An Antibody Fv on a Small Ruminococcus Domain: Worked Problems

Our target is a conserved domain protein from an unclassified Ruminococcus, and the sequence shown may be one domain of it. The binder is an antibody Fv, with a heavy chain (HC) and a light chain (LC). Every structure and verdict here is computed, a model's reading of the interface and not a laboratory measurement. Residues are numbered sequentially along each chain.

Target sequence: MGDAMKFLIGMTSITYAMRAQELLTAKKIRCQVVSTPKNVGSGCGYSLSVSGDPNEVKRLLSENGIKYKEVYL
Starting design: VH: EVQLVESGGGLVQPGRSLTLSCGASGFTSSDDVMHWVRQAPGKGLEWVSGIEGDRSSIGYADSVKGRFIISRDNAKNSLYLHMRSLTAEDTALYYCAKLNDDVDDDGHYRIYWGQGTLVTVSS VL: QSVLTQPPSVSAAPGQKVAISCSGSTSKPNALFVSWYQQFPGTAPKLLLYDADKRPSGIPDRFSGSKSGTSATLGITGLQTGDEAVYFCSTLGSSITRLLFGGGTKLTVL

Predicted complex (target, then binder):
């Protein structure tokens, strides 16, 4: 496994955030749905907090049709 | 504006079957989760069943598992609840509910409700 | 069992204020995204608050909300006799195919 980074993924909605959490948990990737911190991106909405490889996570979400906005490193 | 219209309720005898329908308009997203929620006379809201837009995941309350089947037809924007082995405890107003997660402002979800269709199970 | 717990009833005089608690059962941090509904007899539930403290258009600011941990609170100030209703909290379950409801709180304005 590559380096584990902690990062946020801005999600388009709470339901996509929860779908992402279910997928990544099934893949043994530690993650948690959070409210987007005020000082991150637009400062509103929902994000997924993830410990893992950002490129692998983006690929998994895209391959499974899970919409997201952007990754905050 | 989401509009939900339930139909198919009525008076049925215990042990019989009934199918409820819900027509949805004002949205076309296949991503939205839809639910049946019921309210017995003088009681609170009880979640009955929910189904993903792509039908990949379905949930049932323990009280209806094995007796009720939820389904949806996205081409017709319709939600169904097939109820079997009805008992007096199933007497309730049945609401169709849609969990709308379209991004209005900040990606929050809302639940849109129909007006309900009454099911009475009585001899 | 007890997934969302509300007091069964509250009462106060016109002009006063009440708080209605909703205690969550979710073990996931930040997963308690509570909505509050007002229901008058014979009508469908009406959304008062979403995401714990946000008001949709048309809801007066005397309805307010807060959250802490796995708990949420609906506050109503300047009580009116027209506020007599049942108030429900709701949240998403462990899966988006499952909704959770509180048992409802009957508000009496005396």
């Amino acid at each position: 496994m590559g380096d584990a980074m902690k990062f946020l993924i801005g999600m388009t909605s709470i339901t996509y955030a929860m779908r992402a959490q279910e997928l990544l948990t099934a893949k043994k990737i530690r993650c948690q749905v959070v409210s987007t911190p005020k000082n991150v991106g637009s400062g509103c909405g929902y994000s997924l907090s993830v410990s893992g490889d950002p490129n692998e996570v983006k690929r998994l979400l895209s391959e499974n049709g899970i919409k997201y906005k952007e990754v905050y490193l | 504006e989401v509009q939900l219209v339930e139909s198919g309720g009525g008076l049925v005898q215990p042990g019989r079957s009934l199918t409820l329908s819900c027509g949805a308009s004002g949205f076309t997203s296949s991503d939205d989760v839809m639910h049946w929620v019921r309210q017995a006379p003088g009681k609170g809201l009880e979640w009955v069943s929910g189904i993903e837009g792509d039908r990949s995941s379905i949930g049932y309350a323990d009280s209806v598992k094995g007796r009720f089947i939820i389904s949806r037809d996205n081409a017709k924007n319709s939600l169904y609840l097939h109820m079997r082995s009805l008992t007096a405890e199933d007497t309730a107003l049945y609401y169709c509910a849609k969990l709308n997660d379209d991004v209005d402002d900040d990606g929050h979800y809302r639940i849109y409700w129909g007006q309900g269709t009454l099911v009475t199970v009585s001899s | 069992q007890s997934v969302l717990t509300q007091p069964p009833s509250v009462s106060a005089a016109p002009g006063q204020k009440v708080a209605i608690s909703c205690s969550g059962s979710t073990s996931k941090p930040n997963a308690l995204f509570v909505s509050w509904y007002q229901q008058f007899p014979g009508t469908a539930p009406k959304l008062l608050l979403y995401d714990a403290d946000k008001r949709p258009s048309g809801i007066p600011d005397r309805f307010s909300g807060s959250k802490s941990g796995t708990s949420a609170t609906l506050g109503i100030t300047g009580l009116q006799t027209g506020d007599e209703a049942v108030y429900f909290c709701s949240t998403l379950g462990s899966s988006i195919t499952r909704l959770l409801f509180g048992g409802g709180t009957k508000l009496t304005v005396l």

How does the starting design sit? In the model, HC Glu52, in CDR-H2, forms a salt bridge with the target's Arg19. In CDR-H3, HC Asp101 hydrogen-bonds to and packs against the target's Ser13 and Thr15, HC Tyr109 packs on Ile14, HC Asp106 on Cys44 and HC His108 on Tyr46. From the light chain, Phe33 covers the target's Val33 and Tyr46, Leu92 rests on Ile14 and Met18, and Ile96 reaches Thr15, Met18 and Arg19. The backbone of LC Pro29 hydrogen-bonds to the target's Gln32. This design is our first reference, and each mutant is judged against the reference of its moment.

Problem: Is HC Ser57 to Arg, in CDR-H2, harmful or helpful to the complex with the target?

Solution: Helpful, by prediction, and the change is kept in a new reference. Ser57 has no steady target contact. Arg57 forms a salt bridge with the target's Glu22, though it also lies near Arg19, a like charge. HC Asp54 gains a salt bridge with Arg19, and LC Ile96 now packs on Ile14. The pairing of opposite charges probably outweighs the crowding of like ones.

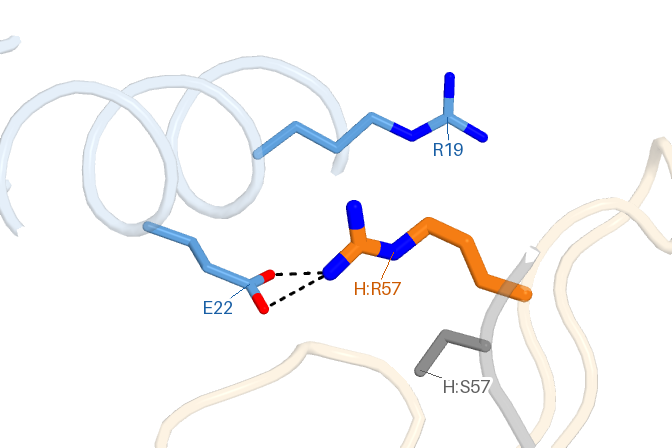
HC Ser57 to Arg, with the old side chain in gray, the new one in orange and the target's Arg19 and Glu22 in blue. The close-ups each come from a single predicted structure, whose polar contacts are dashed; some don't hold up in repeat predictions, and the text doesn't count them.

Problem: Explain whether the mutant with HC Gly107 to Asp, LC Gly93 to Ser and LC Ser95 to Asp gains or loses affinity for the target compared with the reference.

Solution: It is predicted to lose affinity, and by a large margin, so the reference stands. Before the changes, HC Gly107 lightly touches the target's Gly45 and Tyr46, LC Gly93 touches Met18, and LC Ser95 touches Met18 and Glu22. Afterwards the model cannot place the binder reliably, so no new contacts can be read. An acid at LC 95 may be unwelcome near Glu22, but the three changes cannot be separated.

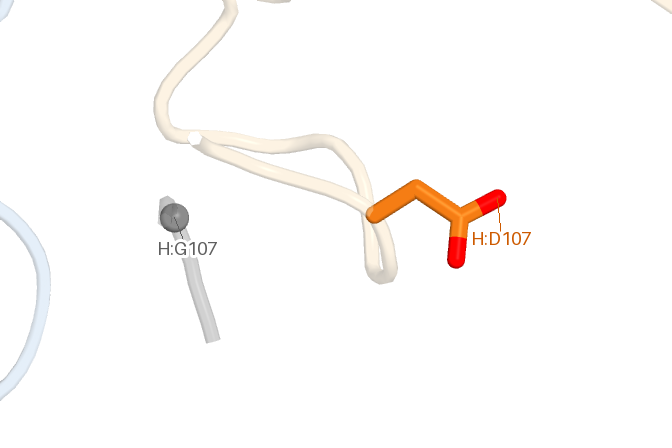
HC Gly107 to Asp, with the mutant laid onto the earlier design's pose; no target residue is close enough to be drawn.

Problem: Where does the HC Ile111 to Tyr mutant, changed near the end of CDR-H3, land relative to the reference?

Solution: On par, as modelled, and the reference is unchanged. Neither Ile111 nor Tyr111 has a steady contact with the target, which is probably why the swap matters so little.

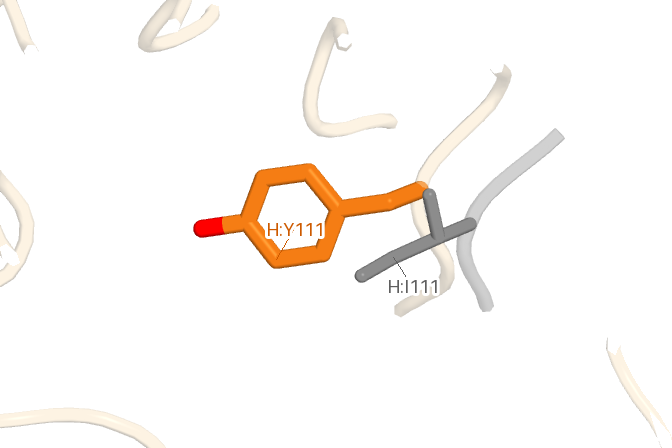
HC Ile111 to Tyr; no target residue is close enough to be drawn.

Problem: True or false: the mutant with HC Ser56 to Pro, HC Gly107 to Lys and LC Leu32 to Pro binds the target less tightly than the reference does.

Solution: True, it is predicted to bind less tightly, and none of the changes is kept. HC Ser56 hydrogen-bonds to the target's Arg19, and Pro56 has no steady contact. HC Arg55 now packs on Arg19 instead, like charge against like. HC Lys107 keeps only the light touch on Gly45 and Tyr46 that Gly107 had. LC Pro32 gains packing on Val33, and LC Asp51 on Tyr46. The trouble around Arg19 may outweigh those gains, though the changes came together.

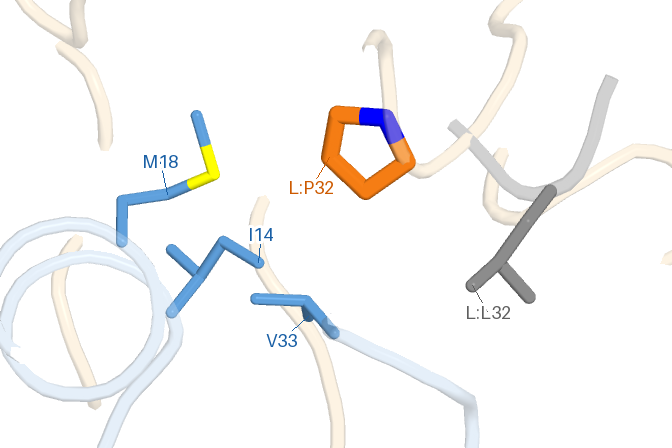
LC Leu32 to Pro, with the old binder laid onto the new pose, near the target's Ile14, Met18 and Val33.

Problem: Would the LC Gly93 to Ile mutant, changed in CDR-L3, be a stronger or a weaker candidate for binding the target?

Solution: Weaker, it seems from the prediction, and Gly93 stays. Both Gly93 and Ile93 make just a slight contact with the target's Met18. The listed contacts do not explain the drop.

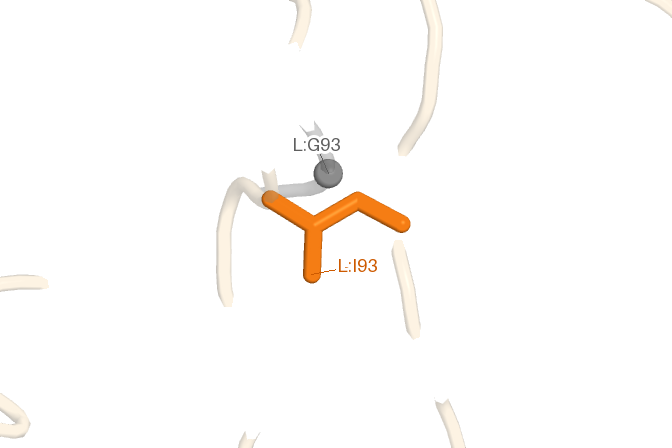
LC Gly93 to Ile; no target residue is close enough to be drawn.

Problem: Please excuse the basic question, but what do HC Ser56 to Glu, LC Leu32 to Thr and LC Asp51 to Leu, made together, do to affinity for the target?

Solution: They reduce it, the model expects, and the reference holds. HC Ser56 loses its hydrogen bond to the target's Arg19, and Glu56, despite its suitable charge, makes no steady contact. LC Thr32 brushes Ser35, where Leu32 had nothing steady. LC Asp51 grazes Ser35 and Tyr46, while Leu51 keeps only Ser35. The backbone of HC Gly107 gains a hydrogen bond to Tyr46. The lost contact with Arg19 may matter most, but the mutant does not isolate it.

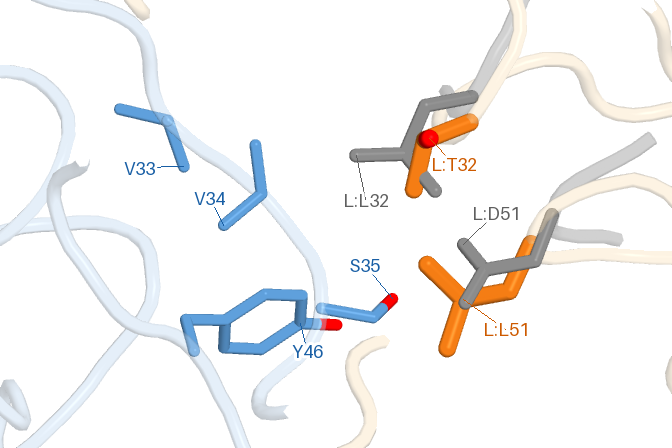
LC Asp51 to Leu and LC Leu32 to Thr, near the target's Val33, Val34, Ser35 and Tyr46.

Problem: Is LC Ser94 to Arg, in CDR-L3, harmful or helpful to the complex with the target?

Solution: Neither; it is predicted to be roughly neutral, and the reference is retained. Ser94 lightly touches the target's Met18 and Glu22, while Arg94 touches only Met18. An arginine could in principle pair with Glu22, but none is modelled doing so here, which fits the flat result.

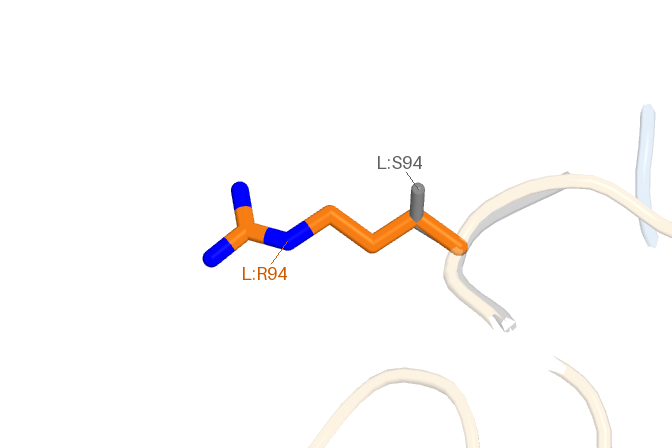
LC Ser94 to Arg; no target residue is close enough to be drawn.

Problem: Explain whether the mutant with HC Leu99 to Phe, HC Asp101 to Asn and LC Leu32 to Ile gains or loses affinity for the target compared with the reference.

Solution: It loses affinity, according to the prediction, and all three changes are dropped. HC Asp101 packs on the target's Ser13 and Thr15 and hydrogen-bonds to Thr15, including its backbone. Asn101 keeps the hydrogen bonds but not the packing. HC Phe99 touches Ile14 as slightly as Leu99 did. LC Ile32 gains packing on Val34 and Tyr46, and LC Phe33 on Met18. The weaker hold at HC 101 may be the cost, though no single change can be blamed.

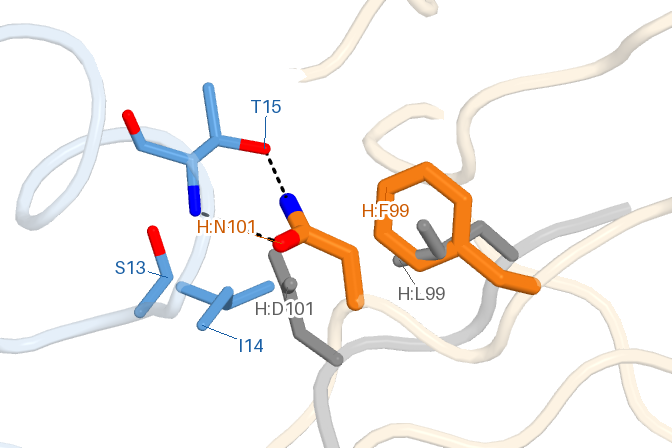
HC Asp101 to Asn and HC Leu99 to Phe, near the target's Ser13, Ile14 and Thr15.

Problem: Where does the HC Glu52 to Asn mutant, changed in CDR-H2, land relative to the reference?

Solution: Below it, in the model's estimate, so Glu52 stays. Glu52 forms a salt bridge with the target's Arg19, and Asn52 makes no steady contact. HC Asp54 also loses its salt bridge with Arg19, and HC Tyr109 its packing on Tyr46. New packing by LC Leu32 on Val33 and Tyr46, and by LC Phe33 on Met18, does not make up for this. The likely reason is charge: asparagine is neutral and cannot pair with Arg19 as glutamate does.

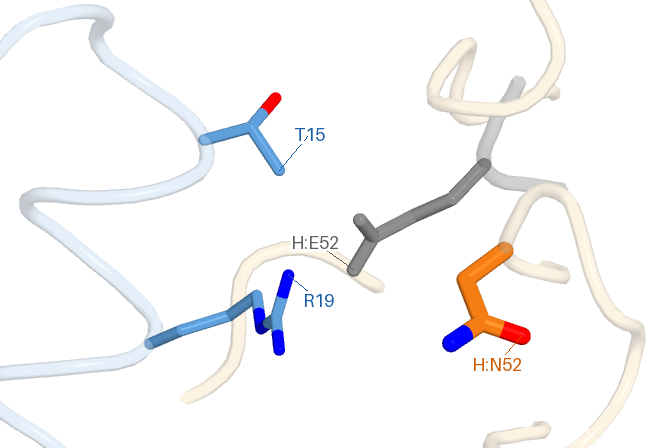
HC Glu52 to Asn, near the target's Thr15 and Arg19.

Problem: True or false: the HC Arg57 to Trp mutant binds the target less tightly than the reference does.

Solution: True, it is predicted to bind far less tightly, and Arg57 remains. Arg57 forms a salt bridge with the target's Glu22 while lying near Arg19. With Trp57, the model no longer settles on a dependable arrangement. Tryptophan carries no charge to offer Glu22, which is a probable part of the loss.

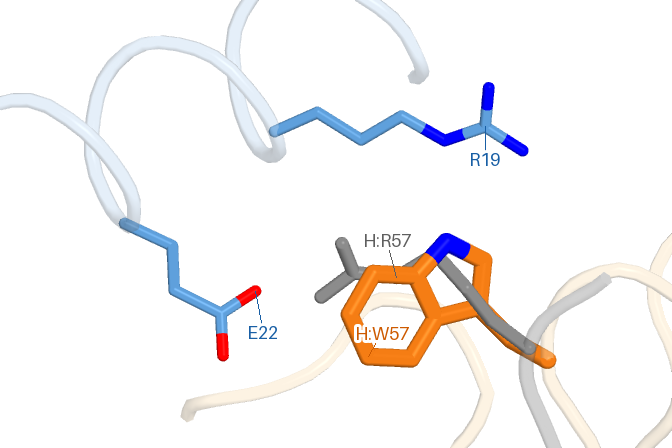
HC Arg57 to Trp, near the target's Arg19 and Glu22.

Problem: Would the mutant with HC Glu52 to Pro, HC Asp54 to Leu and HC Leu99 to Val be a stronger or a weaker candidate for binding the target?

Solution: Weaker, it seems, and the predicted drop is large; the reference stays. HC Glu52 and HC Asp54 both form salt bridges with the target's Arg19, and HC Leu99 only grazes Ile14. After the changes, the binder's placement is too uncertain to read contacts from. Removing both acids that face Arg19 is a plausible cause, but the mutant cannot divide the blame.

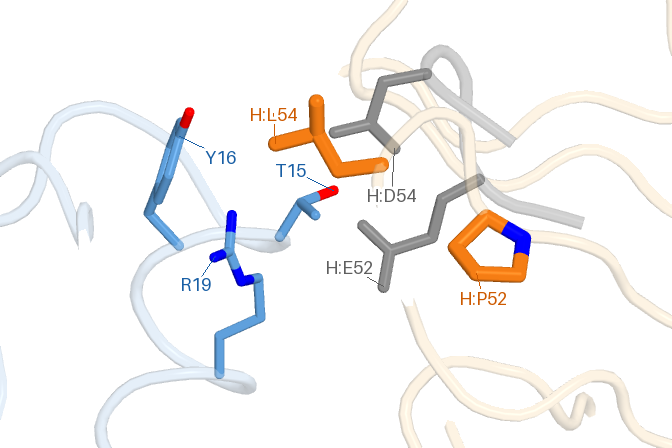
HC Asp54 to Leu and HC Glu52 to Pro, near the target's Thr15, Tyr16 and Arg19.

Problem: Please excuse the basic question, but what does LC Leu92 to Tyr, in CDR-L3, do to affinity for the target?

Solution: It reduces it, the prediction says, and Leu92 is retained. Leu92 packs on the target's Ile14 and Met18, a greasy pair. Tyr92 keeps only a light touch on Met18. The larger, more polar side chain probably suits this spot less well than leucine.

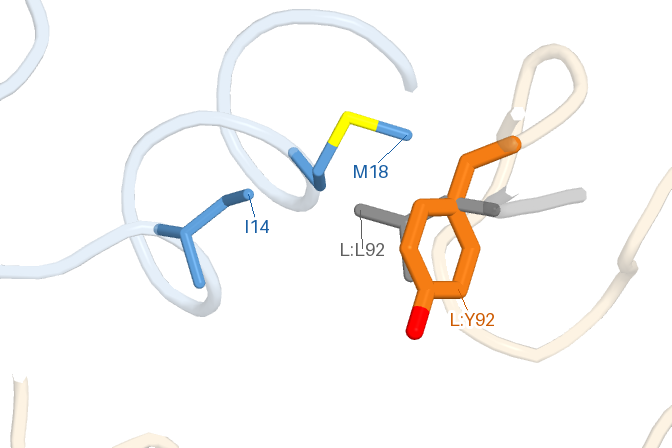
LC Leu92 to Tyr, near the target's Ile14 and Met18.

Problem: Is the combination of HC Arg57 to Lys, HC Gly107 to Ala and LC Ser94 to Glu harmful or helpful to the complex with the target?

Solution: Harmful, as predicted, and the reference is untouched. HC Lys57 keeps the salt bridge with the target's Glu22 and is no longer close to Arg19. HC Ala107 loses the slight contact with Gly45 and Tyr46. LC Glu94 lightly touches Met18, Gln21 and Glu22. HC Glu52 now sits near Glu22, and HC Asp54 loses its salt bridge with Arg19. LC Ile96 gives up Ile14 but packs on Thr15, and its backbone hydrogen-bonds to Glu22. Negative charge gathering around Glu22 may hurt, though the changes cannot be told apart.

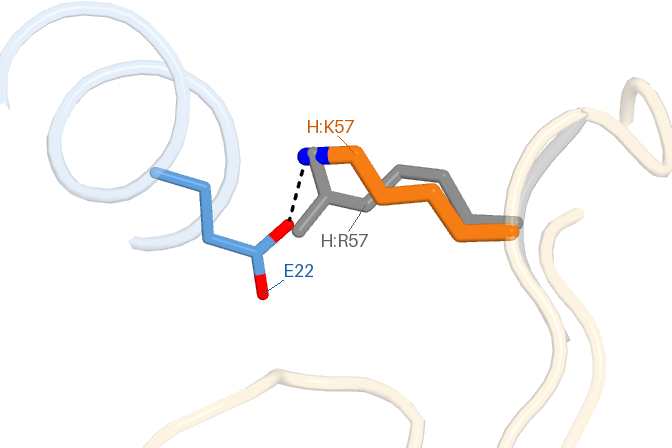
HC Arg57 to Lys, with the old binder laid onto the new pose, near the target's Glu22.

Problem: Explain whether the LC Gly93 to Asp mutant gains or loses affinity for the target compared with the reference.

Solution: It loses affinity in the model's view, and Gly93 stays again. Asp93 touches the target's Met18 as faintly as glycine did. Elsewhere, LC Phe33 gains packing on Met18 while LC Ile96 loses Ile14. That loss may contribute, but isoleucine at 93 also scored lower without it, so the contacts leave the cause open.

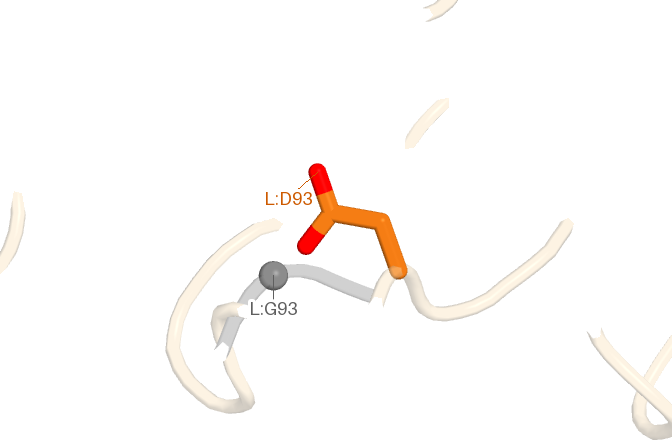
LC Gly93 to Asp; no target residue is close enough to be drawn.

Problem: Where does the mutant with HC Asp102 to Tyr, LC Asp51 to Gly and LC Ile96 to Val land relative to the reference?

Solution: Above it, by prediction, and all three changes carry forward into a new reference. HC 102 has no steady target contact before or after. LC Asp51 brushes the target's Ser35 and Tyr46, and Gly51 gives that up. LC Ile96 packs on Ile14 and Met18, and Val96 packs on both and on Thr15 as well. The added packing may help, but the credit belongs to the set.

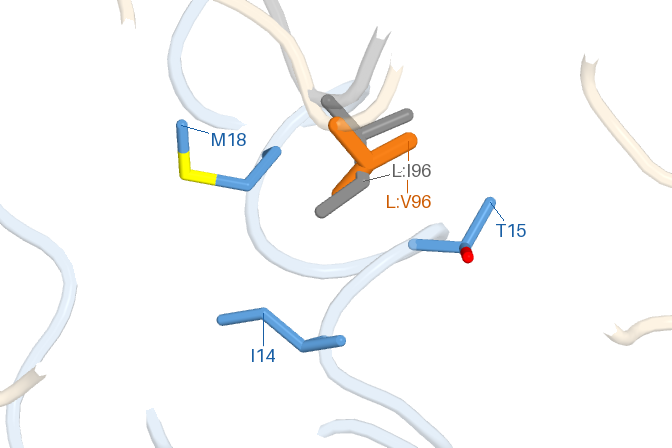
LC Ile96 to Val, near the target's Ile14, Thr15 and Met18.

Problem: True or false: the mutant with HC His108 to Trp, HC Tyr109 to Ile and LC Val96 to Met binds the target less tightly than the reference does.

Solution: True, it is expected to bind less tightly, and the reference keeps its place. HC His108 hydrogen-bonds to the target's Ser35 and packs on Tyr46, and Trp108 only grazes them. HC Tyr109 packs on Ile14, with a backbone hydrogen bond to Tyr46; Ile109 keeps just the packing. LC Met96 holds Ile14 and Met18 but loses Thr15, and LC Leu92 loses Ile14. The backbone of HC Gly107 gains a hydrogen bond to Tyr46. More is lost than gained, which probably explains the result without singling out a change.

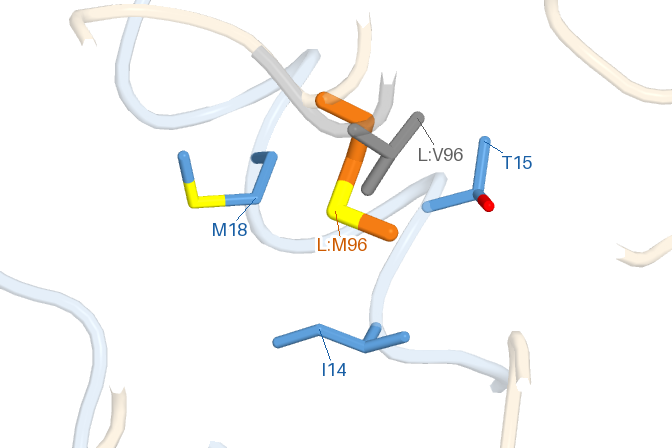
LC Val96 to Met, near the target's Ile14, Thr15 and Met18.

Problem: Would the LC Ser95 to Tyr mutant, changed in CDR-L3, be a stronger or a weaker candidate for binding the target?

Solution: Neither; it seems equivalent in the prediction, and Ser95 stays. Ser95 barely meets the target's Met18. Tyr95 packs on Met18 and Arg19 and hydrogen-bonds to Arg19, but LC Leu92 loses its packing on Ile14. Gain and loss may roughly cancel.

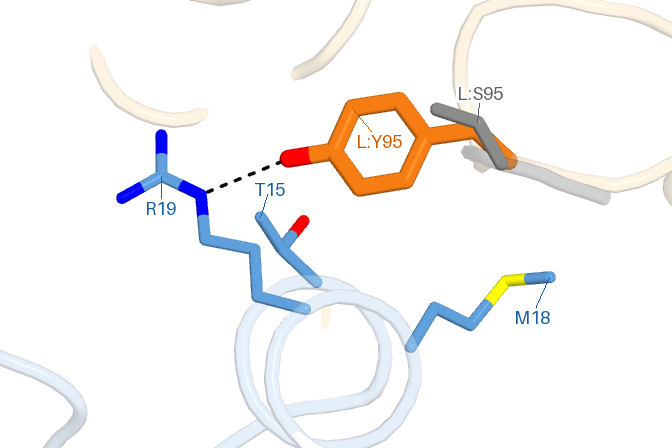
LC Ser95 to Tyr, near the target's Thr15, Met18 and Arg19.

Problem: Please excuse the basic question, but what does HC Val103 to Glu, in CDR-H3, do to affinity for the target?

Solution: It raises it, the model predicts, and the change is kept. Neither Val103 nor Glu103 makes a steady contact with the target, so the contacts do not explain the gain.

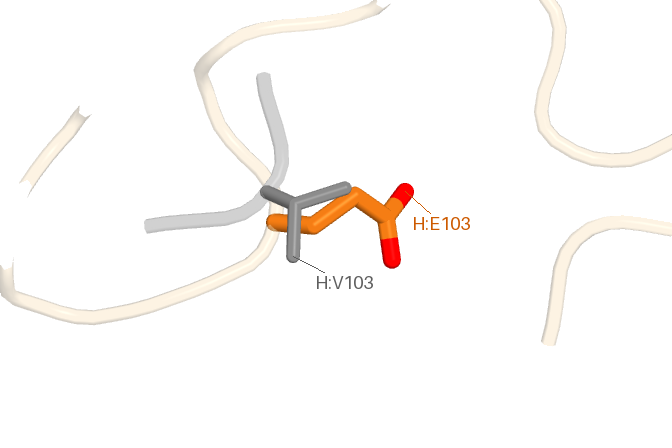
HC Val103 to Glu; no target residue is close enough to be drawn.

That last mutant is the overall best. It carries HC Ser57 to Arg, HC Asp102 to Tyr, HC Val103 to Glu, LC Asp51 to Gly and LC Ile96 to Val, and it is predicted to be far better than the starting design. Confidence in its modelled interface is moderate.

Final design: VH: EVQLVESGGGLVQPGRSLTLSCGASGFTSSDDVMHWVRQAPGKGLEWVSGIEGDRSRIGYADSVKGRFIISRDNAKNSLYLHMRSLTAEDTALYYCAKLNDYEDDDGHYRIYWGQGTLVTVSS VL: QSVLTQPPSVSAAPGQKVAISCSGSTSKPNALFVSWYQQFPGTAPKLLLYGADKRPSGIPDRFSGSKSGTSATLGITGLQTGDEAVYFCSTLGSSVTRLLFGGGTKLTVL

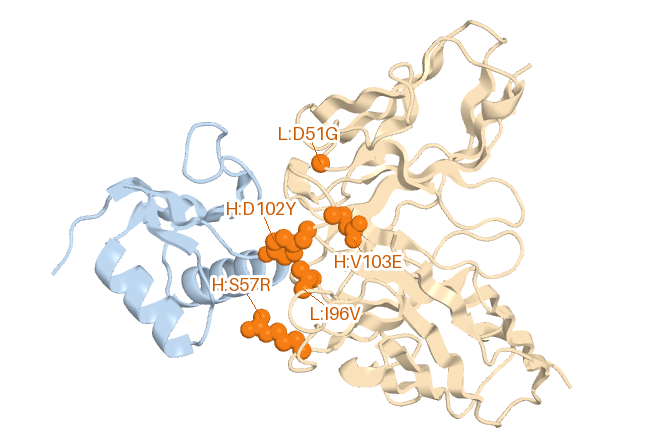
The whole final complex, with the target in pale blue, the binder in pale orange and the side chains that differ from the start as orange spheres.

What does this target want from a binder, then? The predictions favor acids in CDR-H2 facing the target's Arg19. HC Glu52 has the clearest support, since asparagine there loses on its own; HC Asp54 makes the same pairing but was changed only alongside others. HC Ser56 hydrogen-bonds to Arg19, and both mutants that replace it do worse, though never by that change alone. At HC 57, arginine is favored for Glu22, and tryptophan is strongly disfavored. Lysine keeps the salt bridge, but was tried only in a losing combination.

The target's Ile14 and Met18 call for compact, greasy side chains from the light chain. Leucine is favored over tyrosine at LC 92. Valine at LC 96 belongs to a winning set and methionine to a losing one, so that preference is tentative. Glycine is favored at LC 93, where isoleucine and aspartate each lose alone. LC Leu32 and LC Phe33 cover the strand residues around Val33, and every replacement of Leu32 sits in a losing combination.

In CDR-H3, the predictions lean towards keeping HC Asp101 by the target's Ser13 and Ile14, HC His108 by Ser35 and Tyr46, and HC Tyr109 by Ile14 and Tyr46, although none was tested alone. Some positions look tolerant: HC 111 accepts tyrosine, LC 94 arginine and LC 95 tyrosine. What should be avoided? Above all, giving up the charges that pair with Arg19 and Glu22, and, more tentatively, adding acids beside Glu22. HC Val103 to Glu adds a last caution: a residue with no steady target contact can still shift the prediction, for reasons the contacts do not show.